A glutamate on a β-strand, with a patch of leucines and a valine close by, is the landmark of this site on the target, a bacterial excinuclease ABC C subunit-like protein. The binder is a 122-residue nanobody. All structures and binding outcomes here are computed, and none has been tested at the bench.

Target sequence: MSRSYDVYILASRYRGTLYVGVTNDLPRRIAEHKAGAADGFTKKYNIKILVHVEEYSSILEARTREHVLKRWRRDWKIALIEKLNPDWRDLSNDL

Starting nanobody: EVQLVESGGGLVQPGGSLRLSCAASGFLLGYRIMSWVRQAPGKGLEWIGRIGTLGTTNYNPSLESLVTISRDNSKNTLYLQMNSLRAEDTATYYCARGGASDDGTEIEADYWGQGTTVTVSS

The predicted pose of the binder on its target:
Amino acid sequence: MSRSYDVYILASRYRGTLYVGVTNDLPRRIAEHKAGAADGFTKKYNIKILVHVEEYSSILEARTREHVLKRWRRDWKIALIEKLNPDWRDLSNDL
Amino acid sequence: EVQLVESGGGLVQPGGSLRLSCAASGFLLGYRIMSWVRQAPGKGLEWIGRIGTLGTTNYNPSLESLVTISRDNSKNTLYLQMNSLRAEDTATYYCARGGASDDGTEIEADYWGQGTTVTVSS
């Protein structure tokens, strides 16, 4: 239902290149990234593994969080990912 | 297949405490907003509270002092700790995937467990 917004992190591989995004339809958006149809950067660097997700009920909270994460240091993002997903598993089928 | 299975309900004396569990399968609950909801006999649904992906909790203000929501991501399990139980806390308690509106009057959940019954009686 309803108003669900996800802030997500994609990776190219274990501790690889990271991409931060936000969407109101995570399954569709991830499928677009995996098909190379979503973003030139993620296509170019093969960034397709969903390694972190944060669900929000407010678009304002989600956009604010996305902005914050995009400015975080890489090692802070890695620590965030590994708190719940230490093996960097692709979460696409677990949500 | 998504499943939520509550357990830990039963008969408890007034003033007592109880911890309910909700085992999730088919998804990783640590990445989802999860709620507890209850329904007293003959009454409507009452949202108890939620826990978000980062572990931030929000509670129905009327219950906030009596309840604590937590989870164990390694067991894919959500918990509800209830203290100082009263007869009016007699209800079926549900685990739900989702949240509620800002004032707690609308519950926005896509999957529900079958519930576990708590009876508070002498």

Numbering runs sequentially along each chain and follows no antibody scheme. At the start, the binder's CDR1 reaches from that glutamate, Glu55, across the hydrophobic patch to the target's C-terminal Leu95. CDR2 lies against target Glu54, and CDR3 meets the N-terminus.

## Trial 1: F27H, Y31F, T53I

In CDR1, Phe27 rests on target Leu95, and Tyr31 sits against target Val53, Leu84, Leu91 and Leu95. Thr53 of CDR2 touches target Glu54 and hydrogen-bonds to the Glu55 backbone. By the model's reckoning, the F27H, Y31F, T53I variant is a far weaker binder than the running best, here the starting design.

The variant cannot be placed reliably, so any reason is inferred from the starting structure. Isoleucine lacks threonine's hydroxyl, and histidine is a more polar partner for a leucine, but no substitution can be blamed individually.

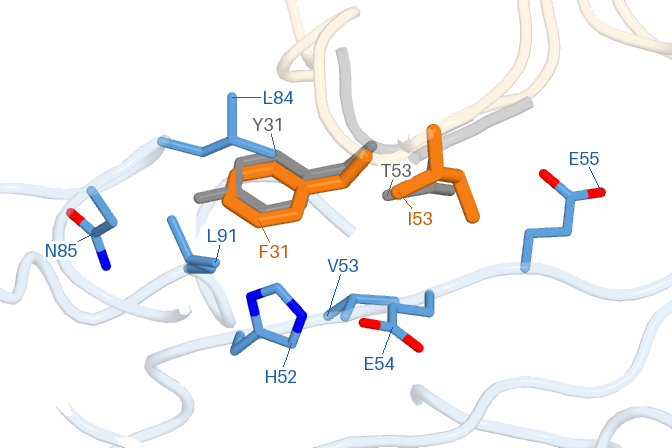
Y31F and T53I near target Val53, Glu54, Glu55, Leu84 and Leu91, with old side chains gray, new ones orange and target residues blue. Here and below, any dashes link polar atoms that lie close in one sampled model; the text counts only contacts that most of the models share.

## Trial 2: Y31F, I33R

Y31F removes the hydroxyl from the ring on the hydrophobic patch. I33R replaces a CDR1 isoleucine that leans on target Glu55 and Tyr56, its backbone hydrogen-bonded to Glu55. For this variant, the predicted verdict is a severely impaired binder.

No dependable complex emerges. Arginine beside a glutamate looks attractive, but a long, flexible chain may fit poorly where a compact one sat. The missing hydroxyl could also matter.

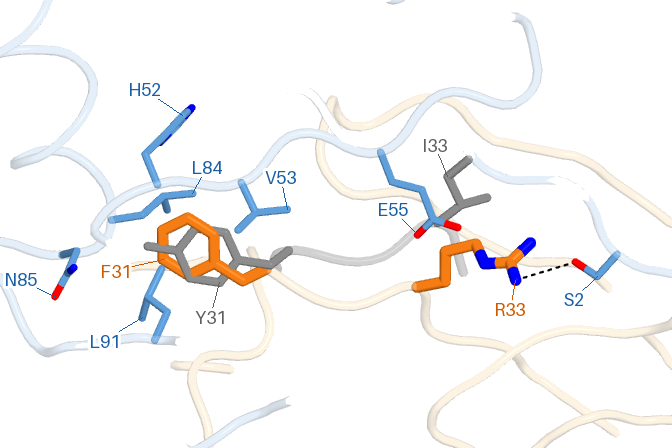
Y31F and I33R with target Ser2, Val53, Glu55, Leu84 and Leu91.

## Trial 3: F27N, Y31T

Both CDR1 aromatics in question touch target Leu95, and Tyr31 covers the rest of the patch too. What is modeled here is F27N with Y31T, and it appears to impair binding greatly.

The binding geometry becomes uncertain. Small polar side chains presumably cannot shield these leucines from water as the rings do.

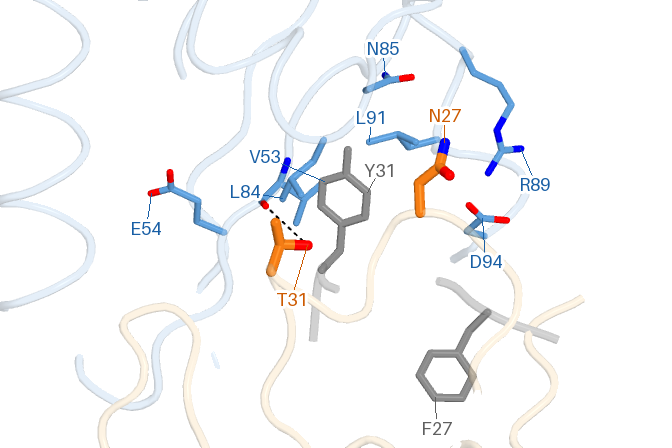
Y31T and F27N with target Val53, Leu84, Leu91 and Asp94.

## Trial 4: L54T, I107L

Leu54 of CDR2 lies against target Glu54, while Ile107 of CDR3 has no persistent partner. With L54T and I107L, predicted affinity is diminished versus the running best.

The new threonine still meets Glu54. Binder Arg50 even gains a hydrogen bond to target Ser57, and binder Thr53 settles against target Glu55. These contacts do not explain the decline, though leucine may cover the glutamate's aliphatic stem better.

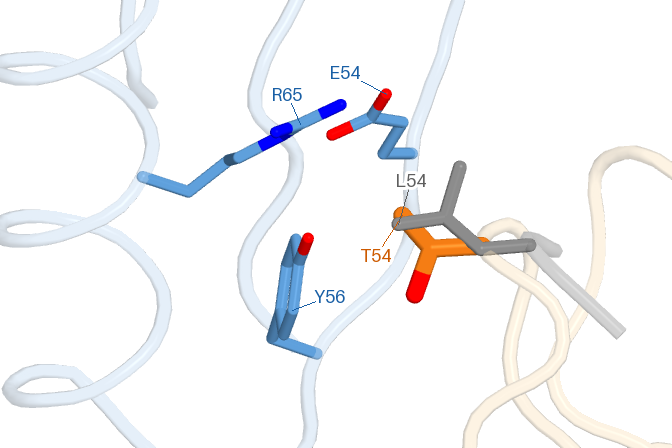
L54T beside target Glu54, Tyr56 and Arg65.

## Trial 5: F27I, R32S, T53N

Arg32 of CDR1 forms a salt bridge with target Glu55 and, like binder Phe27, touches target Leu95. Binder Thr53 bonds to the Glu55 backbone. The model reckons the F27I, R32S, T53N variant a much weaker binder than the running best.

There is no trustworthy arrangement to inspect. Serine cannot keep the salt bridge, a plausible cost, although the other substitutions disturb contact positions too.

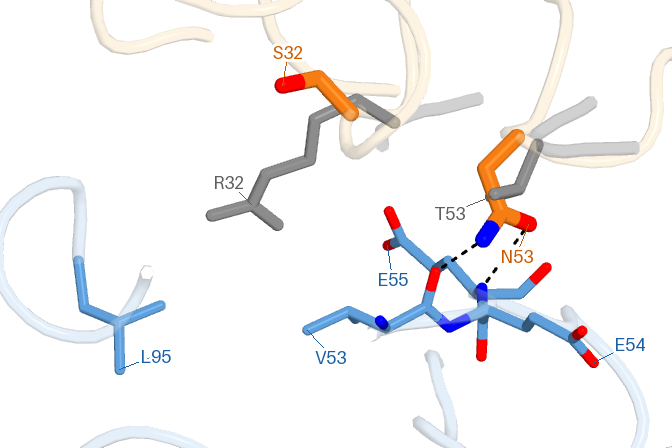
T53N and R32S with target Val53, Glu54, Glu55 and Leu95.

## Trial 6: F27Y, L28P

F27Y adds a hydroxyl to the ring on target Leu95. L28P replaces its CDR1 neighbor, which lies against target Asp94 and makes a main-chain hydrogen bond with it. The computed verdict on this pair is a badly impaired binder.

The model settles on no convincing placement. Proline has no amide hydrogen and restricts the backbone, so it may break the pairing with Asp94, but the tyrosine cannot be cleared.

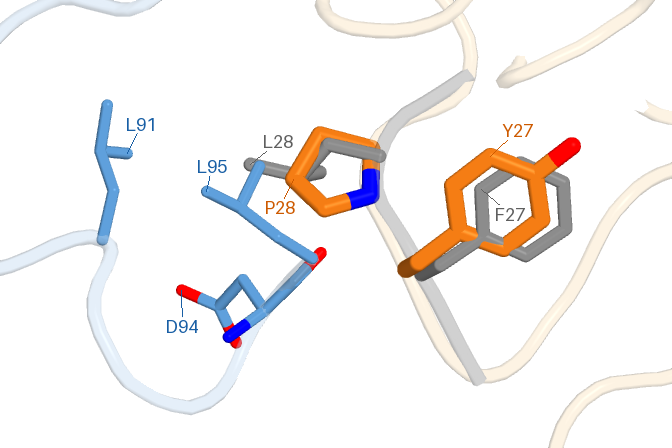
L28P and F27Y laid onto the earlier design's pose, with target Leu91, Asp94 and Leu95.

## Trial 7: R32F, I33V, E108Y

Binder Arg32 and Ile33 both engage target Glu55, and Glu108 of CDR3 touches target Ser2. Modeled together, R32F, I33V and E108Y appear to weaken binding sharply.

The new contacts cannot be read with confidence. As in trial 5, the charge facing Glu55 is gone, which may be the shared problem. Valine also offers target Tyr56 less surface.

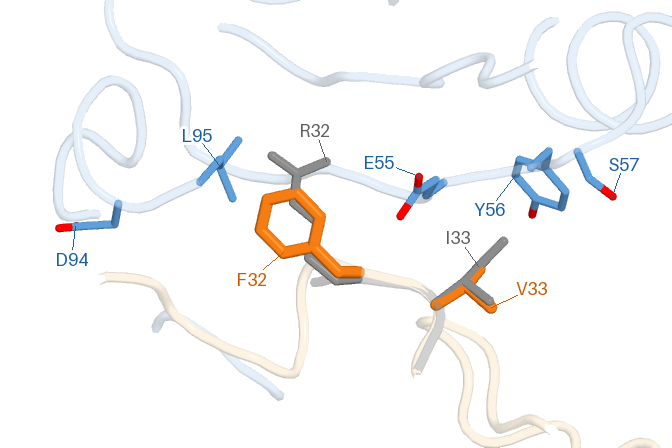
I33V and R32F laid onto the earlier design's pose, with target Glu55, Tyr56 and Leu95.

## Trial 8: Y31V, E108Y

Y31V puts a short branched side chain in place of the ring on the patch, and E108Y changes the residue against target Ser2. Predicted affinity falls far below that of the running best.

Again the complex is poorly defined. Valine is hydrophobic but probably too short to span the patch. E108Y, also present in trial 7, may contribute.

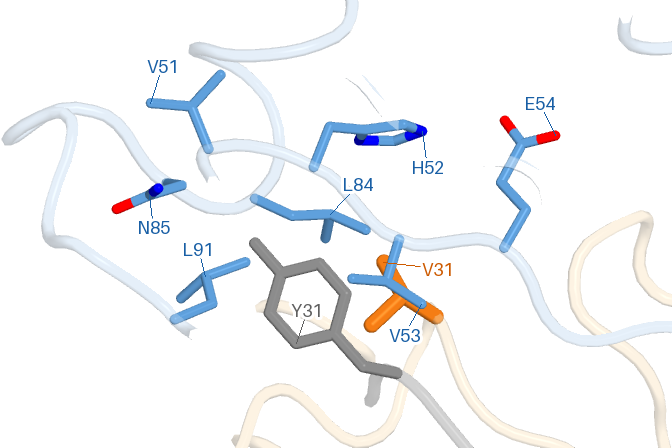
Y31V with target Val51, Val53, Leu84 and Leu91.

## Trial 9: G30F, N58D, E108L

Gly30 of CDR1 only grazes target Leu84, Asn58 of CDR2 makes no lasting contact, and binder Glu108 touches target Ser2. By the model's reckoning, the G30F, N58D, E108L variant binds more weakly than the running best.

Phe30 now rests on Leu84, Leu108 keeps the Ser2 contact, and Asp58 stays unengaged. The contacts leave the loss unexplained, and added hydrophobic packing evidently guarantees nothing.

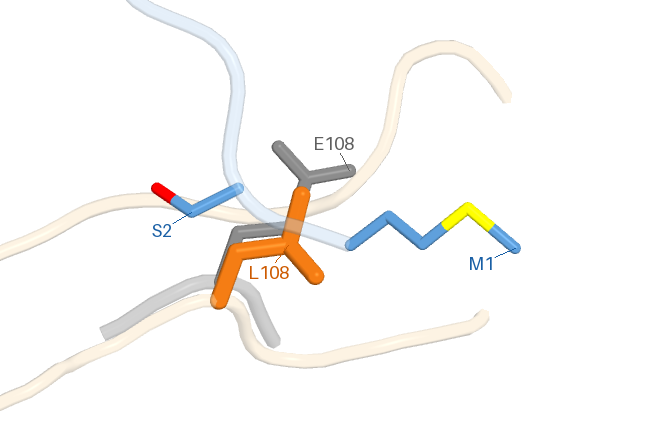
E108L beside target Met1 and Ser2.

## Trial 10: G99S, D103S

G99S and D103S alter CDR3 residues that have no regular contact with the target. The predicted verdict is a roughly equivalent binder.

Neither serine finds a partner, which probably accounts for the indifference. The starting design remains the running best.

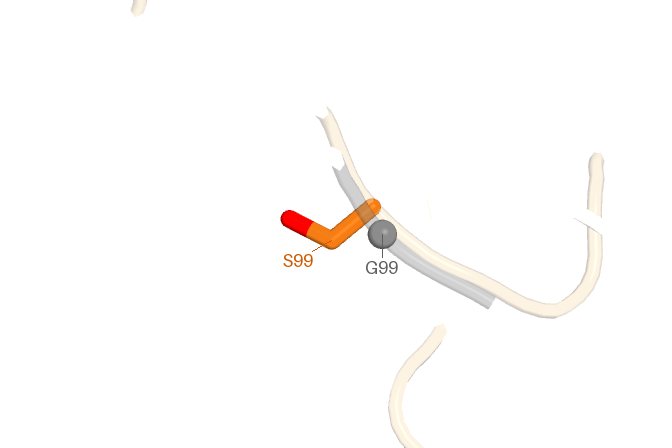
G99S, with no target residue close enough to be drawn.

## Trial 11: D102E, E108L

In CDR3, Asp102 has no settled contact and Glu108 lies against target Ser2. The modeled change is D102E with E108L, and it appears to enhance binding.

Neither new side chain holds on to the target, so the contacts offer no explanation. An effect on the loop's shape or charge is conceivable. E108L also appeared in the unfavorable trial 9 and cannot be credited alone. Both substitutions enter the running best.

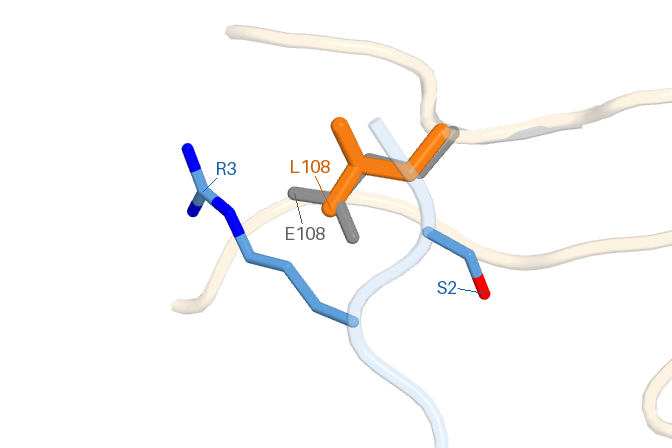
E108L with target Ser2 and Arg3.

## Trial 12: Y31F, L54N, L108E

Y31F alters the ring on the patch, L54N replaces the leucine against target Glu54, and L108E returns an unengaged CDR3 leucine to glutamate. Computed affinity is greatly diminished versus the running best.

No reliable complex is found. Undoing part of trial 11 or making position 54 polar could hurt. Still, every variant carrying Y31F has fared very poorly, which suggests, without proving, a role for the hydroxyl.

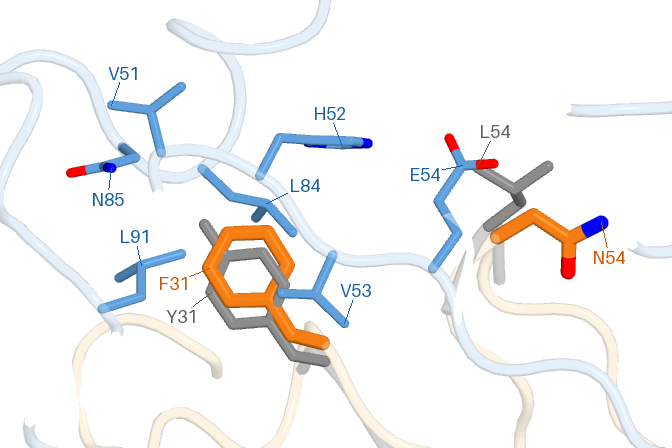
Y31F and L54N with target Val53, Glu54, Leu84 and Leu91.

## Trial 13: Y31S, L54Y, R97N

Binder Tyr31 covers the patch and Leu54 touches target Glu54. In the running best, Arg97 of CDR3 hydrogen-bonds to the backbone of target Leu95. The model makes the Y31S, L54Y, R97N variant a far weaker binder.

Its position on the target is unresolved. Serine would leave the patch largely uncovered, asparagine may not reach Leu95, and tyrosine might crowd CDR2.

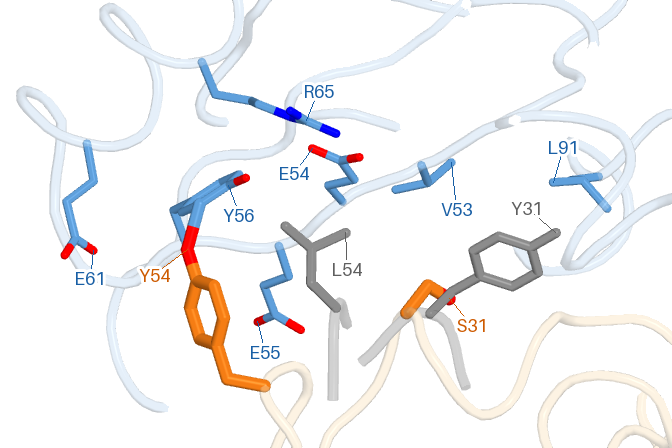
Y31S and L54Y with target Val53, Glu54, Tyr56, Arg65 and Leu91.

## Trial 14: G30P, E106R

G30P replaces the glycine that brushes target Leu84, and E106R reverses a CDR3 charge with no stable partner. The modeled verdict is a binder about equal to the running best.

Pro30 sits against Leu84, while Arg106 remains free. The loop seems to accept proline here, but the pair brings no clear gain and is not kept.

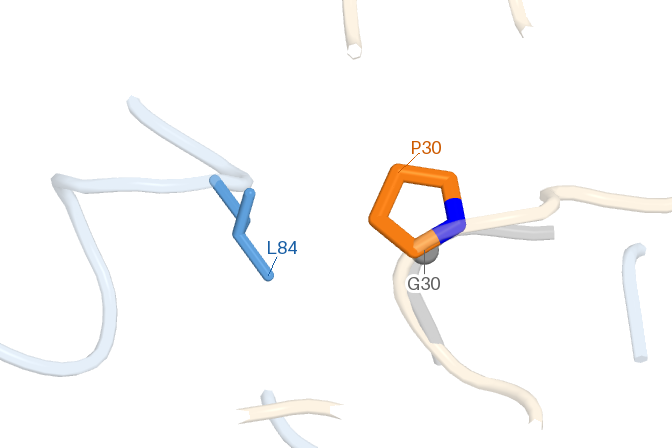
G30P beside target Leu84.

## Trial 15: G30P, A100L, E106R

G30P, next to target Leu84, and E106R return with A100L, at another CDR3 position lacking a consistent contact. This combination, as modeled, appears to strengthen binding.

Pro30 again meets Leu84, and Leu100 just reaches target Ser57. Binder Glu102 now lies against target Ser58, while binder Asn73 loses its contact with Leu84. Only A100L separates this from trial 14, so it makes the difference in this background, perhaps by shifting CDR3 toward those serines. All three substitutions are carried forward.

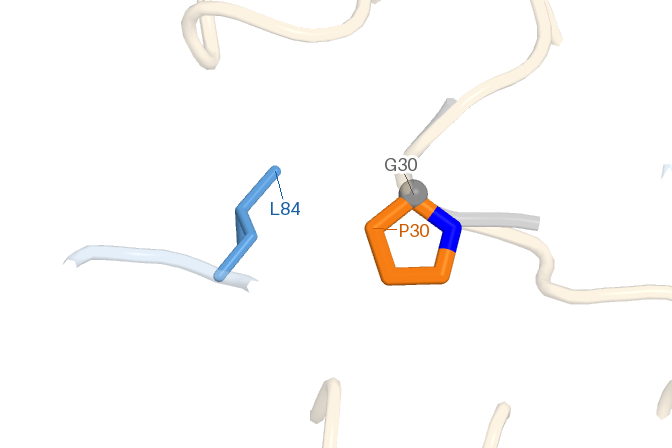
G30P with target Leu84.

## Trial 16: R50K, R97K

Arg50 of CDR2 skims target Ser57, and Arg97 of CDR3 no longer holds a persistent contact in the running best. With R50K and R97K, predicted affinity improves.

Lys50 remains marginal at Ser57, whereas Lys97 hydrogen-bonds to the backbone of target Leu95. Lysine keeps the positive charge on a smaller head group, which may suit the chain's end, though the substitutions are not tested separately. Both are kept.

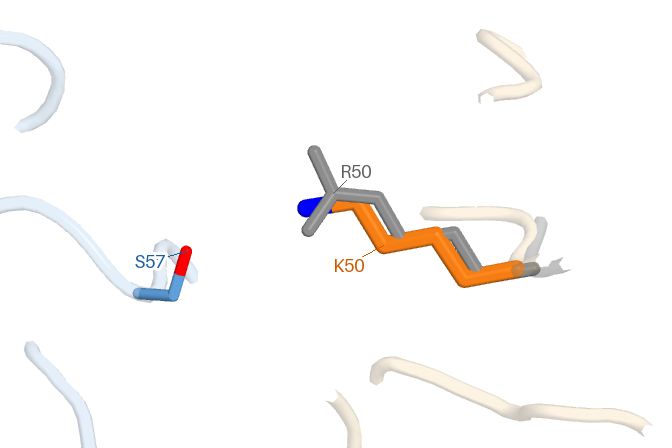
R50K beside target Ser57.

## What the target wants

The overall best design carries G30P, R50K, R97K, A100L, D102E, E106R and E108L. It is predicted to bind far better than the start, with a confidently modeled interface.

Final nanobody: EVQLVESGGGLVQPGGSLRLSCAASGFLLPYRIMSWVRQAPGKGLEWIGKIGTLGTTNYNPSLESLVTISRDNSKNTLYLQMNSLRAEDTATYYCAKGGLSEDGTRILADYWGQGTTVTVSS

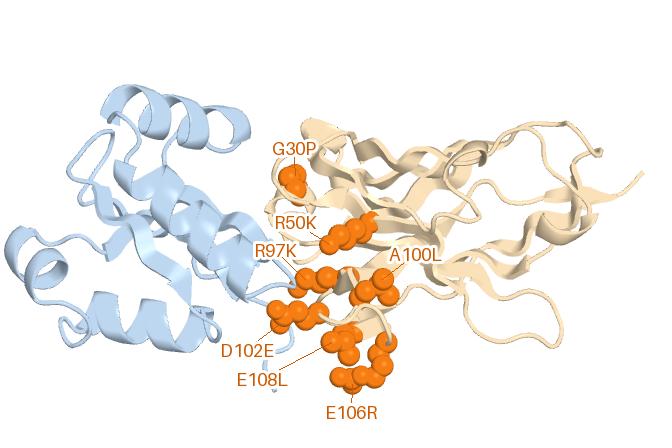
The final complex, with the target pale blue, the binder pale orange and side chains that differ from the start as orange spheres.

The predictions favor preserving the core of CDR1. That means tyrosine at 31 over target Val53, Leu84, Leu91 and Leu95, phenylalanine at 27 on Leu95, and a backbone at 28 able to pair with target Asp94. They favor arginine at 32, which finally bridges target Asp6 as well as Glu55, and isoleucine at 33 against Glu55 and Tyr56. In CDR2, threonine at 53 and leucine at 54 cover target Glu54. These positions were only changed in combinations, so each preference is an inference.

The predicted gains lie around that core, mostly in CDR3, with leucine at 100 near target Ser57, glutamate at 102 on Ser58 and lysine at 97 on the Leu95 backbone. In the final model, target Arg3 also touches binder Leu108 and forms a salt bridge with binder Asp110, while proline at 30 fits against target Leu84. The predictions argue against shrinking the CDR1 aromatics, removing the charge at 32 or putting proline at 28, and they counsel caution with even so mild a substitution as Y31F.